The target is a bacterial cupin domain protein, with this sequence: MHECQDGNWLDVQGLGERLPKELFETICKGSKGFRLERIVSEGQASPEGFWYEQEQAEWVMIVQGEAGLLFADADQERVMRAGDYVYIEPCRRHRVTWTSPTEKTIWLAIFFDT

The starting antibody Fv, its heavy and light chains each numbered sequentially, is: VH: EVQLVESGGGLVQPGRSLKLSCLASGSDFDRLSFKWIRQAPGKGLEWVASIFGKRGKTYYADTVKGRFTISRDNARNTLYLQMTSLRSEDTALYYCAAKDLSGPRGALDFWGPGTVVTVSS VL: EIVLTQSPTTMAASPGEKVTLNCLASSSIFMLTWYQQKSGASPKLWIYGDDILASGVPNRFSGSGSGTSYSLAISSMEAEDVATYYCLHGFSASSNTFGAGTKLELK

This is the structural model for those sequences.
């Protein structure tokens, strides 16, 4: 059980009323490269000029809250709300342009090989 | 555990070429992304080039762009750095460093002992 | 392009003393890493994700910071902590910036 944890995806107890930086938690990790992360944001965004570019494919959903997601190869950001999900192809450059400053945004991210 | 061993360093004259190798063992090579990091004598660490895992997408520091080529031979579990038009400022210990795809975000988990390149008349 | 400025350049500390090493970024960054390099050895991953200790790193070490200001701290200096410490911003594939290092010595 060292690689996967039970819990409540919406639990923000102990994080306080204001989250000073994003929380990244590995919830489940498989021996073949699978990784499940819980991410909590509250107003944080990708720094200017910063782009994510990772080898693994990512499937990401907003469970609660709101965010903007921008792909380098797209004209416009995608506004994501609770229940929205996106597949991010391997090596596709993207950034989080904003997250709600007035509530905690909770992400579910799955990383895997294709 | 991943082990990395660099080779191919040596003394060369300015303007000449040299090819470095880094042999990886102890993990699935296809799951590793690599960087070449160099360290001039008495100086700090400097990123040179990166290559992503199986897809092999490459990136270069401005100081080496157009002169150095990073590549990988997945069948031989070997990373390469082809260096051309060498300059005295390229004199350094060259490290091969790697990240497993499932490893910590933004971290280089594994480092070789390095190979010395000296560019001198 | 991002410049990482580490301070102090050199620091000496007695056994048991608290140590703080600083890394200042020229603009806001994300997920800073720290490497320890002992004389004659390859660098080792020490702290990642700003504040997560790598495997085998003693609990006396900690990382902190956000935005442009980051720190590595040692709650109680030990002789084995003598090394040069480098911060790195290398999370983006196209951005790979090391600080110049802080050399930590035993007083």
């Amino acid at each position: 059980m060292h690689e996967c944890q039970d819990g409540n995806w919406l639990d923000v107890q102990g994080l306080g009323e204001r989250l000073p930086k994003e929380l990244f938690e590995t919830i489940c990790k498989g021996s073949k490269g699978f990784r499940l992360e819980r991410i909590v944001s509250e107003g944080q965004a990708s720094p200017e000029g910063f782009w994510y570019e990772q080898e693994q494919a990512e499937w990401v959903m907003i469970v609660q809250g709101e965010a903007g997601l921008l792909f380098a190869d797209a004209d416009q950001e995608r506004v994501m709300r609770a229940g929205d999900y996106v597949y991010i192809e391997p090596c596709r450059r993207h950034r989080v342009t904003w997250t709600s400053p007035t509530e905690k945004t909770i992400w579910l991210a799955i990383f895997f090989d294709t | 555990e991943v082990q990395l061993v660099e080779s191919g360093g040596g003394l060369v004259q300015p303007g000449r070429s040299l090819k470095l190798s880094c042999l990886a063992s102890g993990s699935d090579f296809d799951r590793l992304s690599f960087k070449w990091i160099r360290q001039a004598p008495g100086k700090g660490l400097e990123w040179v080039a990166s290559i992503f895992g199986k897809r092999g997408k490459t990136y270069y520091a401005d100081t080496v762009k157009g002169r150095f080529t990073i590549s990988r031979d997945n069948a031989r579990n070997t990373l390469y750095l082809q260096m051309t038009s060498l300059r005295s400022e390229d004199t350094a210990l060259y490290y091969c460093a790697a990240k497993d795809l499932s490893g910590p975000r933004g971290a280089l988990d594994f480092w070789g002992p390095g190979t010395v390149v000296t560019v001198s008349s | 392009e991002i410049v990482l400025t580490q301070s102090p350049t050199t620091m000496a500390a007695s056994p048991g003393e608290k140590v703080t090493l600083n890394c200042l970024a020229s603009s806001s960054i994300f997920m800073l890493t720290w490497y320890q390099q002992k004389s004659g050895a390859s660098p080792k991953l020490w702290i990642y994700g700003d504040d997560i200790l790598a495997s085998g790193v003693p609990n006396r070490f900690s990382g902190s910071g956000s935005g442009t200001s980051y720190s590595l701290a040692i709650s109680s200096m030990e002789a084995e902590d003598v090394a040069t410490y480098y911060c790195l911003h290398g999370f983006s594939a196209s951005s790979n910036t090391f600080g110049a290092g802080t050399k930590l010595e035993l007083k």

All structures and binding changes here are computed predictions, not observations.

What verdict would you give heavy P104R with light A93S? Unfavourable: predicted binding falls sharply, and the starting design stays the current lead. Heavy Pro104, in CDR-H3, had no steady contact, while light Ala93 rested against target Glu53. The variant cannot be placed reliably, but putting Arg104 beside heavy Arg105 may crowd positive charge near target Arg35.

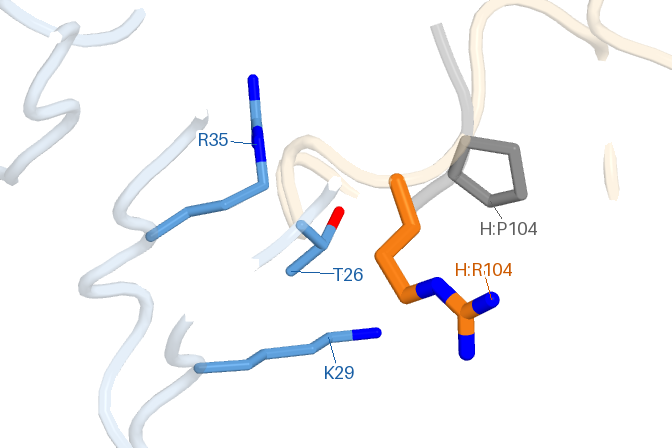
Heavy P104R is overlaid on the earlier pose near target Thr26, Lys29 and Arg35, with the old side chain gray, the new one orange and target residues blue. In every panel, a dashed line is a polar contact in that particular model; the description keeps to bonds found in a majority of the models.

Should heavy G53A/R55Y/S102G be avoided? No, it boosts predicted binding and becomes the current lead. In CDR-H2, heavy Ala53 gains a backbone hydrogen bond to target Glu55. Heavy Tyr55 keeps the arginine's contact with target Pro90 and hydrogen bond to Thr114, and its broad ring also covers Cys91. Heavy Gly102 adds a backbone hydrogen bond to target Lys29. Any of these could contribute.

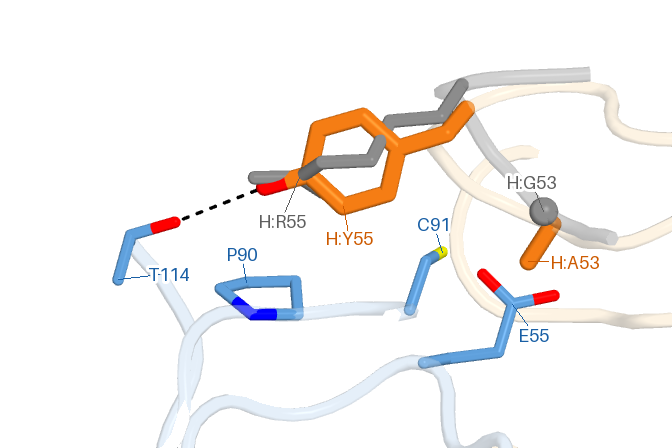
Heavy R55Y and G53A are shown with target Glu55, Pro90, Cys91 and Thr114.

Does binding survive heavy R31W/F52R/G102D intact? No, it is predicted to weaken greatly, and the mutations are dropped. Heavy Arg31 and Gly102 had hydrogen-bonded to target Lys32 and Lys29, respectively, and heavy Phe52 lay against target Glu53, Glu55 and Cys91. Losing that ring may matter, although no dependable pose emerges to show it.

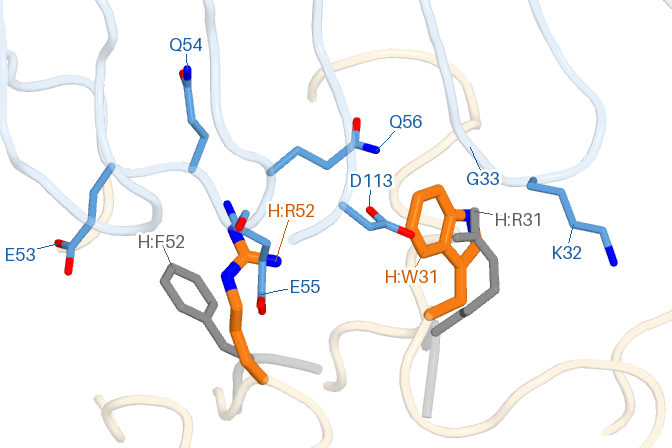
Heavy F52R and R31W are overlaid on the earlier pose beside target Lys32, Gly33, Glu53 to Gln56 and Asp113.

How would you judge heavy Y59F with light F30S/G49S? Unfavourable: modelled binding goes far down, so the current lead stands. Phenylalanine lacks the hydroxyl that heavy Tyr59 offered target Glu53. Serine is probably too small to replace light Phe30, in CDR-L1, against target Pro47, Phe50 and Tyr52. Light Gly49 only grazed target Lys21. The new contacts are uncertain.

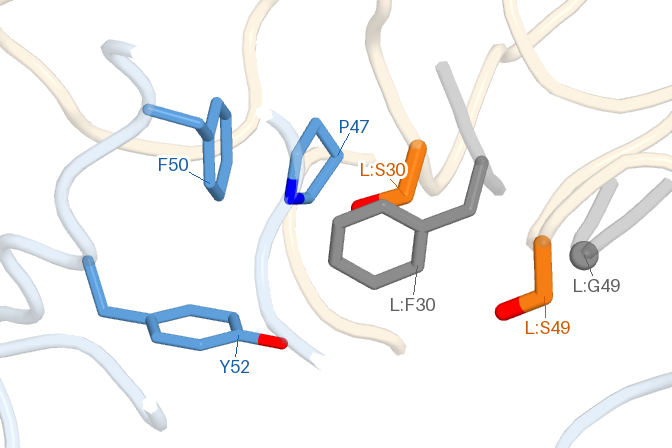
Light F30S and G49S are shown with target Pro47, Phe50 and Tyr52.

Should heavy P104R/R105Y with light F30Y be avoided? No, predicted binding improves, and all three are kept. Heavy Arg104 takes over the role of Arg105, lying against target Phe24 and forming a salt bridge with Glu37, despite nearby Arg35. Heavy Tyr105 merely brushes Phe24. Compared with the first step, this suggests that the site suits one arginine better than two. Light Tyr30 preserves the ring packing and adds a hydrogen bond to target Tyr52.

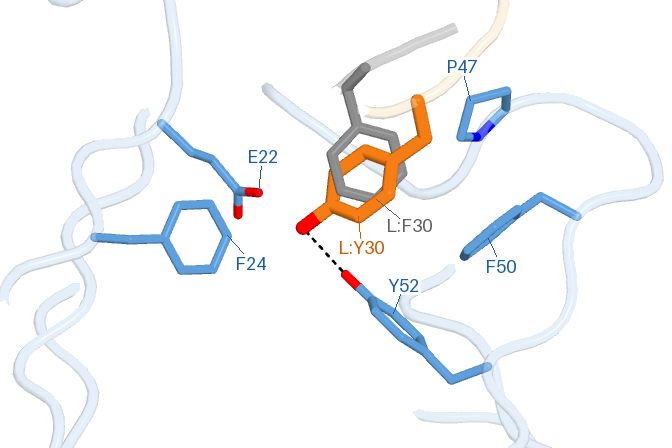
Light F30Y is shown with target Glu22, Phe24, Pro47, Phe50 and Tyr52.

Does binding survive heavy L101V with light Y30S/D50G intact? No, it falls steeply in the prediction, and the current lead stays. Valine shortens heavy Leu101, which lay along target Glu55 and Gln56. Serine again removes the ring at light 30, and glycine removes the charge that paired light Asp50 with target Lys21. All are plausible costs, but the variant has no trustworthy pose.

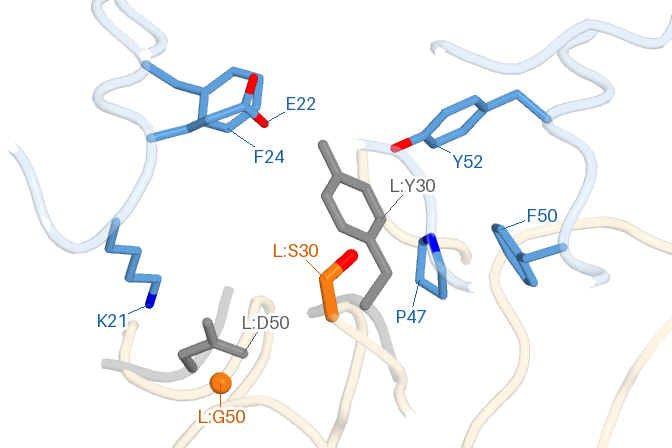
Light Y30S and D50G are shown with target Lys21, Glu22, Phe24, Pro47, Phe50 and Tyr52.

What verdict would you give heavy K54R with light S92H? Favourable: predicted binding goes up, and both carry forward. Heavy Arg54 keeps the backbone hydrogen bond to target Glu55 and adds a salt bridge to Asp113, perhaps thanks to its longer reach. In CDR-L3, where Ser92 had only skimmed target Trp51, light His92 hydrogen-bonds to that residue's backbone and rests on target Phe50.

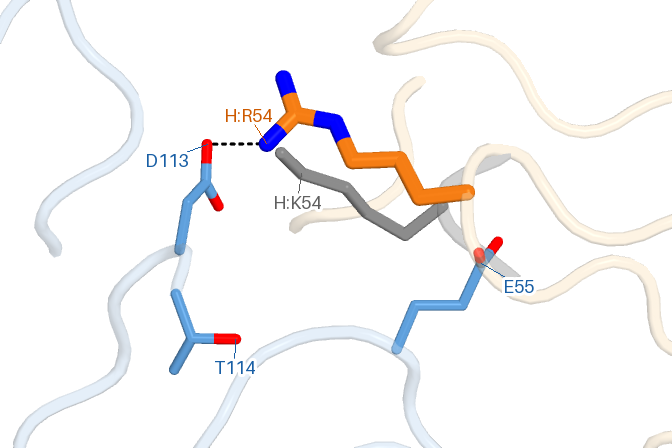
Heavy K54R is shown with target Glu55, Asp113 and Thr114.

Should light I29T/H92I be avoided? Yes, predicted binding drops heavily, and neither is kept. Light Ile29 hardly met target Pro47. Isoleucine at light 92 cannot make a side-chain hydrogen bond, and its branched shape may fit poorly beside target Phe50 and Trp51. Without a reliable pose, the cause stays open.

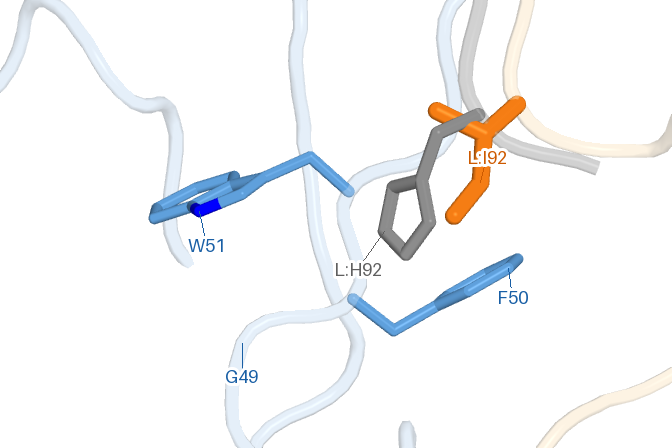
Light H92I is shown with target Gly49, Phe50 and Trp51.

Does binding survive heavy L101R with light H89N intact? No, the model has it weakening greatly, so the current lead holds. Heavy Arg101 gains a salt bridge to target Asp113 and a hydrogen bond to the Lys32 backbone, but gives up leucine's packing on Glu55 and Gln56. Heavy Phe52, Tyr55 and Lys57 also lose some packing, and the new polar contacts apparently fail to compensate. Light 89 has no steady contact either way, though it could act indirectly.

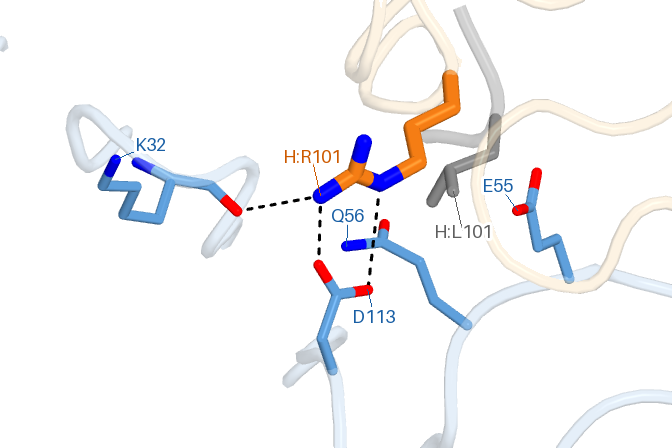
Heavy L101R is shown with target Lys32, Glu55, Gln56 and Asp113.

How would you rate heavy Y55K/R104H? Unfavourable: computed binding goes far down, and the pair is discarded. Lysine replaces the ring that covered target Glu55, Pro90 and Cys91, while the shorter, mostly neutral histidine is unlikely to preserve the salt bridge to target Glu37. These are inferences, since the variant's placement is uncertain.

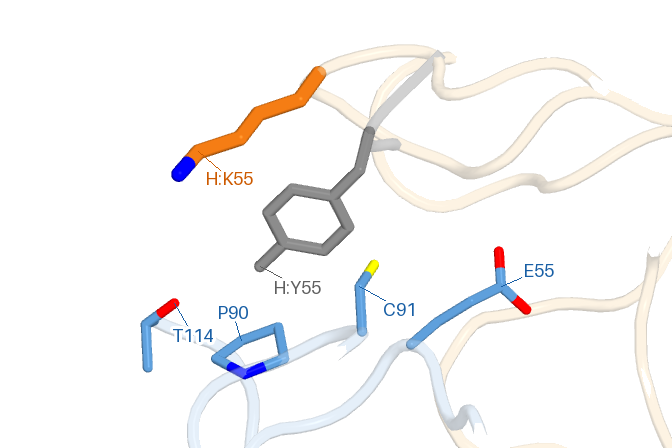
Heavy Y55K is shown with target Glu55, Pro90, Cys91 and Thr114.

Should heavy G56P with light A93S be avoided? No, it raises predicted binding and becomes the current lead. Neither position touches the target steadily before or after, so their contacts do not explain the gain. Proline may stiffen CDR-H2, and heavy Arg104 now also packs against target Glu37. Light A93S, present in the first step too, is evidently tolerable here.

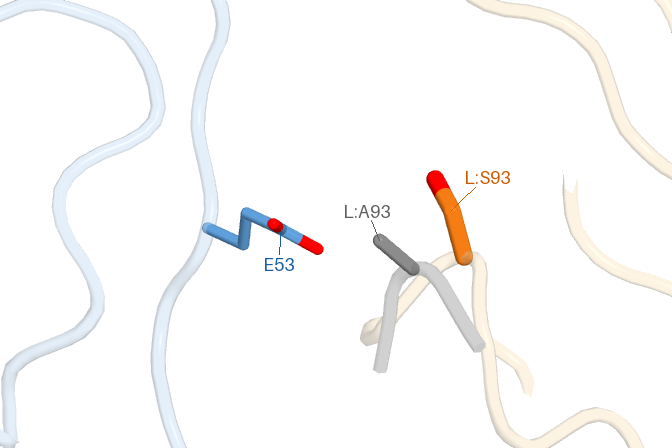
Light A93S is shown with target Glu53.

Does binding survive heavy F34M/G103D intact? Yes, and it is predicted to improve, so both are kept. Heavy 34 has no steady contact either way, and heavy Asp103 has none where glycine grazed target Arg35. Heavy Arg104 even loses its extra packing on Glu37. The contacts offer no explanation, though a negative charge may suit the neighbourhood of Arg35.

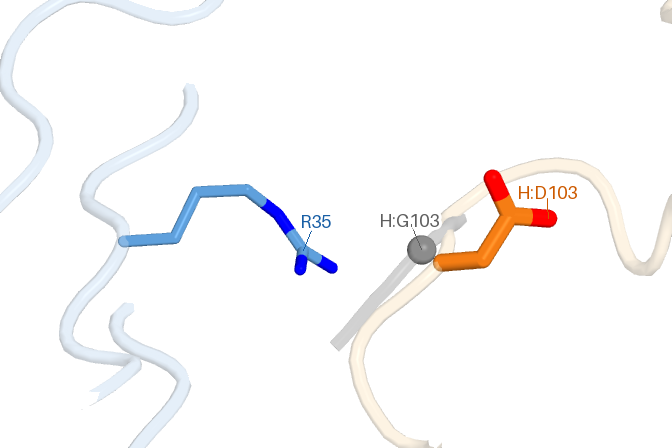
Heavy G103D is shown with target Arg35.

What verdict would you give heavy S33F/R104M with light H92F? Unfavourable: predicted binding goes down, and the current lead stays. Heavy Met104 lies against target Arg35 and Phe111 but forfeits the Glu37 salt bridge, a likely cost. Light His92 has by now shifted onto target Tyr52, Glu53 and Gln54, hydrogen-bonding to the Glu53 backbone; phenylalanine retains only the Tyr52 contact. Heavy 33 just brushes target Glu55 in both designs.

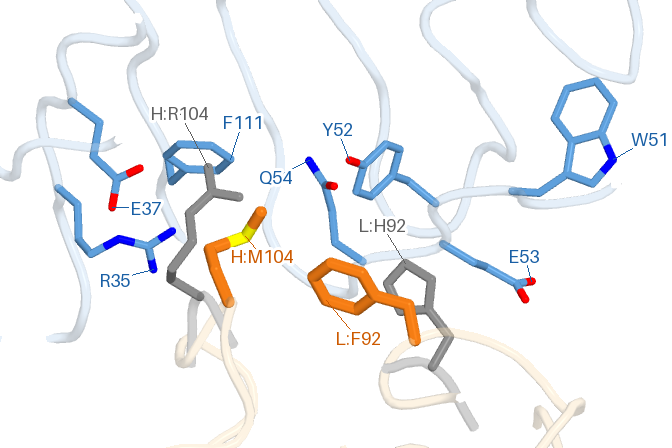
Light H92F and heavy R104M are shown with target Arg35, Glu37, Trp51 to Gln54 and Phe111.

Should heavy Y55K/K57Q/R104W be avoided? Yes, modelled binding drops sharply, and none is kept. Heavy Trp104 spreads over target Phe24, Arg35 and Phe111 but cannot pair with Glu37. Heavy Gln57 loses lysine's salt bridge to target Glu53, and heavy Lys55 loses tyrosine's packing on Glu55. A few new hydrogen bonds elsewhere do not appear to repay these losses.

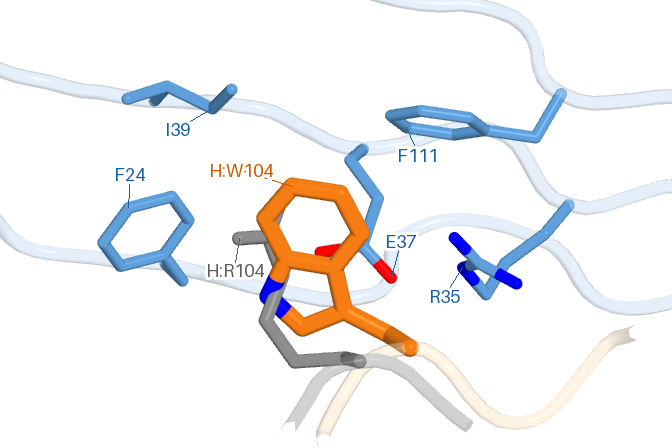
Heavy R104W is shown with target Phe24, Arg35, Glu37, Ile39 and Phe111.

Does binding survive heavy G102E with light S94V intact? No, it weakens in the prediction, leaving the current lead in place. Heavy Glu102 keeps the backbone hydrogen bond that glycine now makes to target Arg35 and adds packing on Gln56. Light 94 stays at the fringe, near target Arg93. The contacts do not account for the decline; the loop may prefer glycine's flexibility to glutamate.

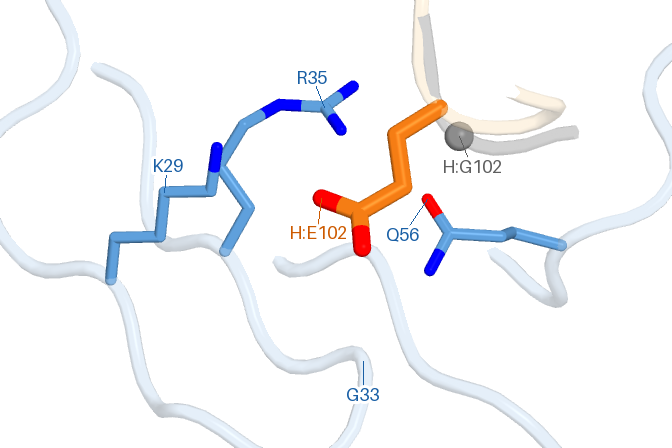
Heavy G102E is shown with target Lys29, Gly33, Arg35 and Gln56.

How would you judge heavy F52K/L101M with light Y30L? Unfavourable: predicted binding goes far down, and the set is dropped. Heavy Lys52 gains a hydrogen bond to the target Glu53 backbone but loses Cys91. Light Leu30 still meets target Pro47 and Phe50, yet loses both packing and hydrogen bonding with Tyr52. Heavy Met101 keeps leucine's contacts, so the two lost rings are the likelier causes.

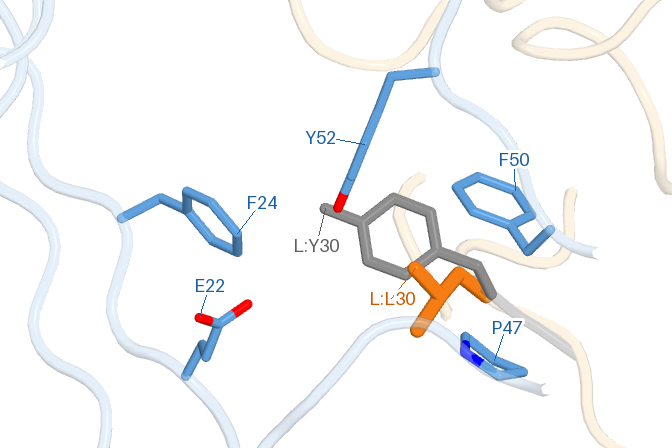
Light Y30L is shown with target Glu22, Phe24, Pro47, Phe50 and Tyr52.

Should heavy L101I with light H92G be avoided? Not necessarily; predicted binding is about level, and the current lead stays. Heavy Ile101 lies along target Glu55 and Gln56, as leucine did. Light Gly92 gives up nearly all of histidine's contacts, which suggests that they are not essential.

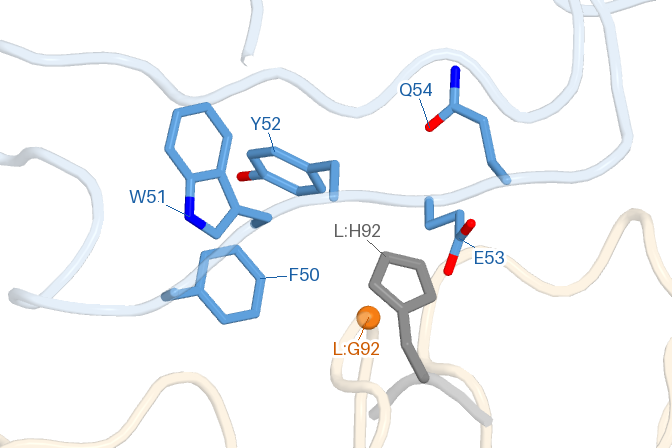
Light H92G is shown with target Phe50 to Gln54.

The best design carries heavy F34M/G53A/K54R/R55Y/G56P/S102G/G103D/P104R/R105Y and light F30Y/S92H/A93S. It has a confidently modelled interface and is predicted to bind far better than the start.

Its sequence is: VH: EVQLVESGGGLVQPGRSLKLSCLASGSDFDRLSMKWIRQAPGKGLEWVASIFARYPKTYYADTVKGRFTISRDNARNTLYLQMTSLRSEDTALYYCAAKDLGDRYGALDFWGPGTVVTVSS VL: EIVLTQSPTTMAASPGEKVTLNCLASSSIYMLTWYQQKSGASPKLWIYGDDILASGVPNRFSGSGSGTSYSLAISSMEAEDVATYYCLHGFHSSSNTFGAGTKLELK

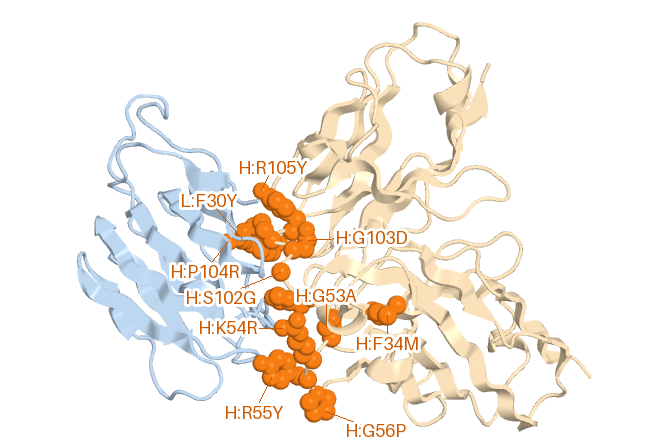
The whole final complex shows the target in pale blue, the binder in pale orange and side chains that differ from the start as orange spheres.

For this target, the predictions favor aromatic rings on two patches: light Tyr30 and Phe91 against target Phe50 and Tyr52, and heavy Phe52 and Tyr55 against target Glu55 and Cys91. Heavy 101 suits leucine or isoleucine along target Glu55 and Gln56.

They also favor matched charges: a single arginine at heavy 104 for target Glu37, heavy Arg31 and Arg54 for Asp113, heavy Lys57 for Glu53, and light Asp50 and Asp51 for Lys21. Heavy Tyr59 adds hydrogen bonds to target Glu53 and Arg93, while light 92 seems to accept histidine or glycine.

The changes to avoid appear to be removing the rings at light 30, heavy 52 or heavy 55, placing arginine at heavy 101, doubling it at heavy 104 and 105, and trading salt bridges for bulk. Because mutations always came in groups, each of these preferences is an inference.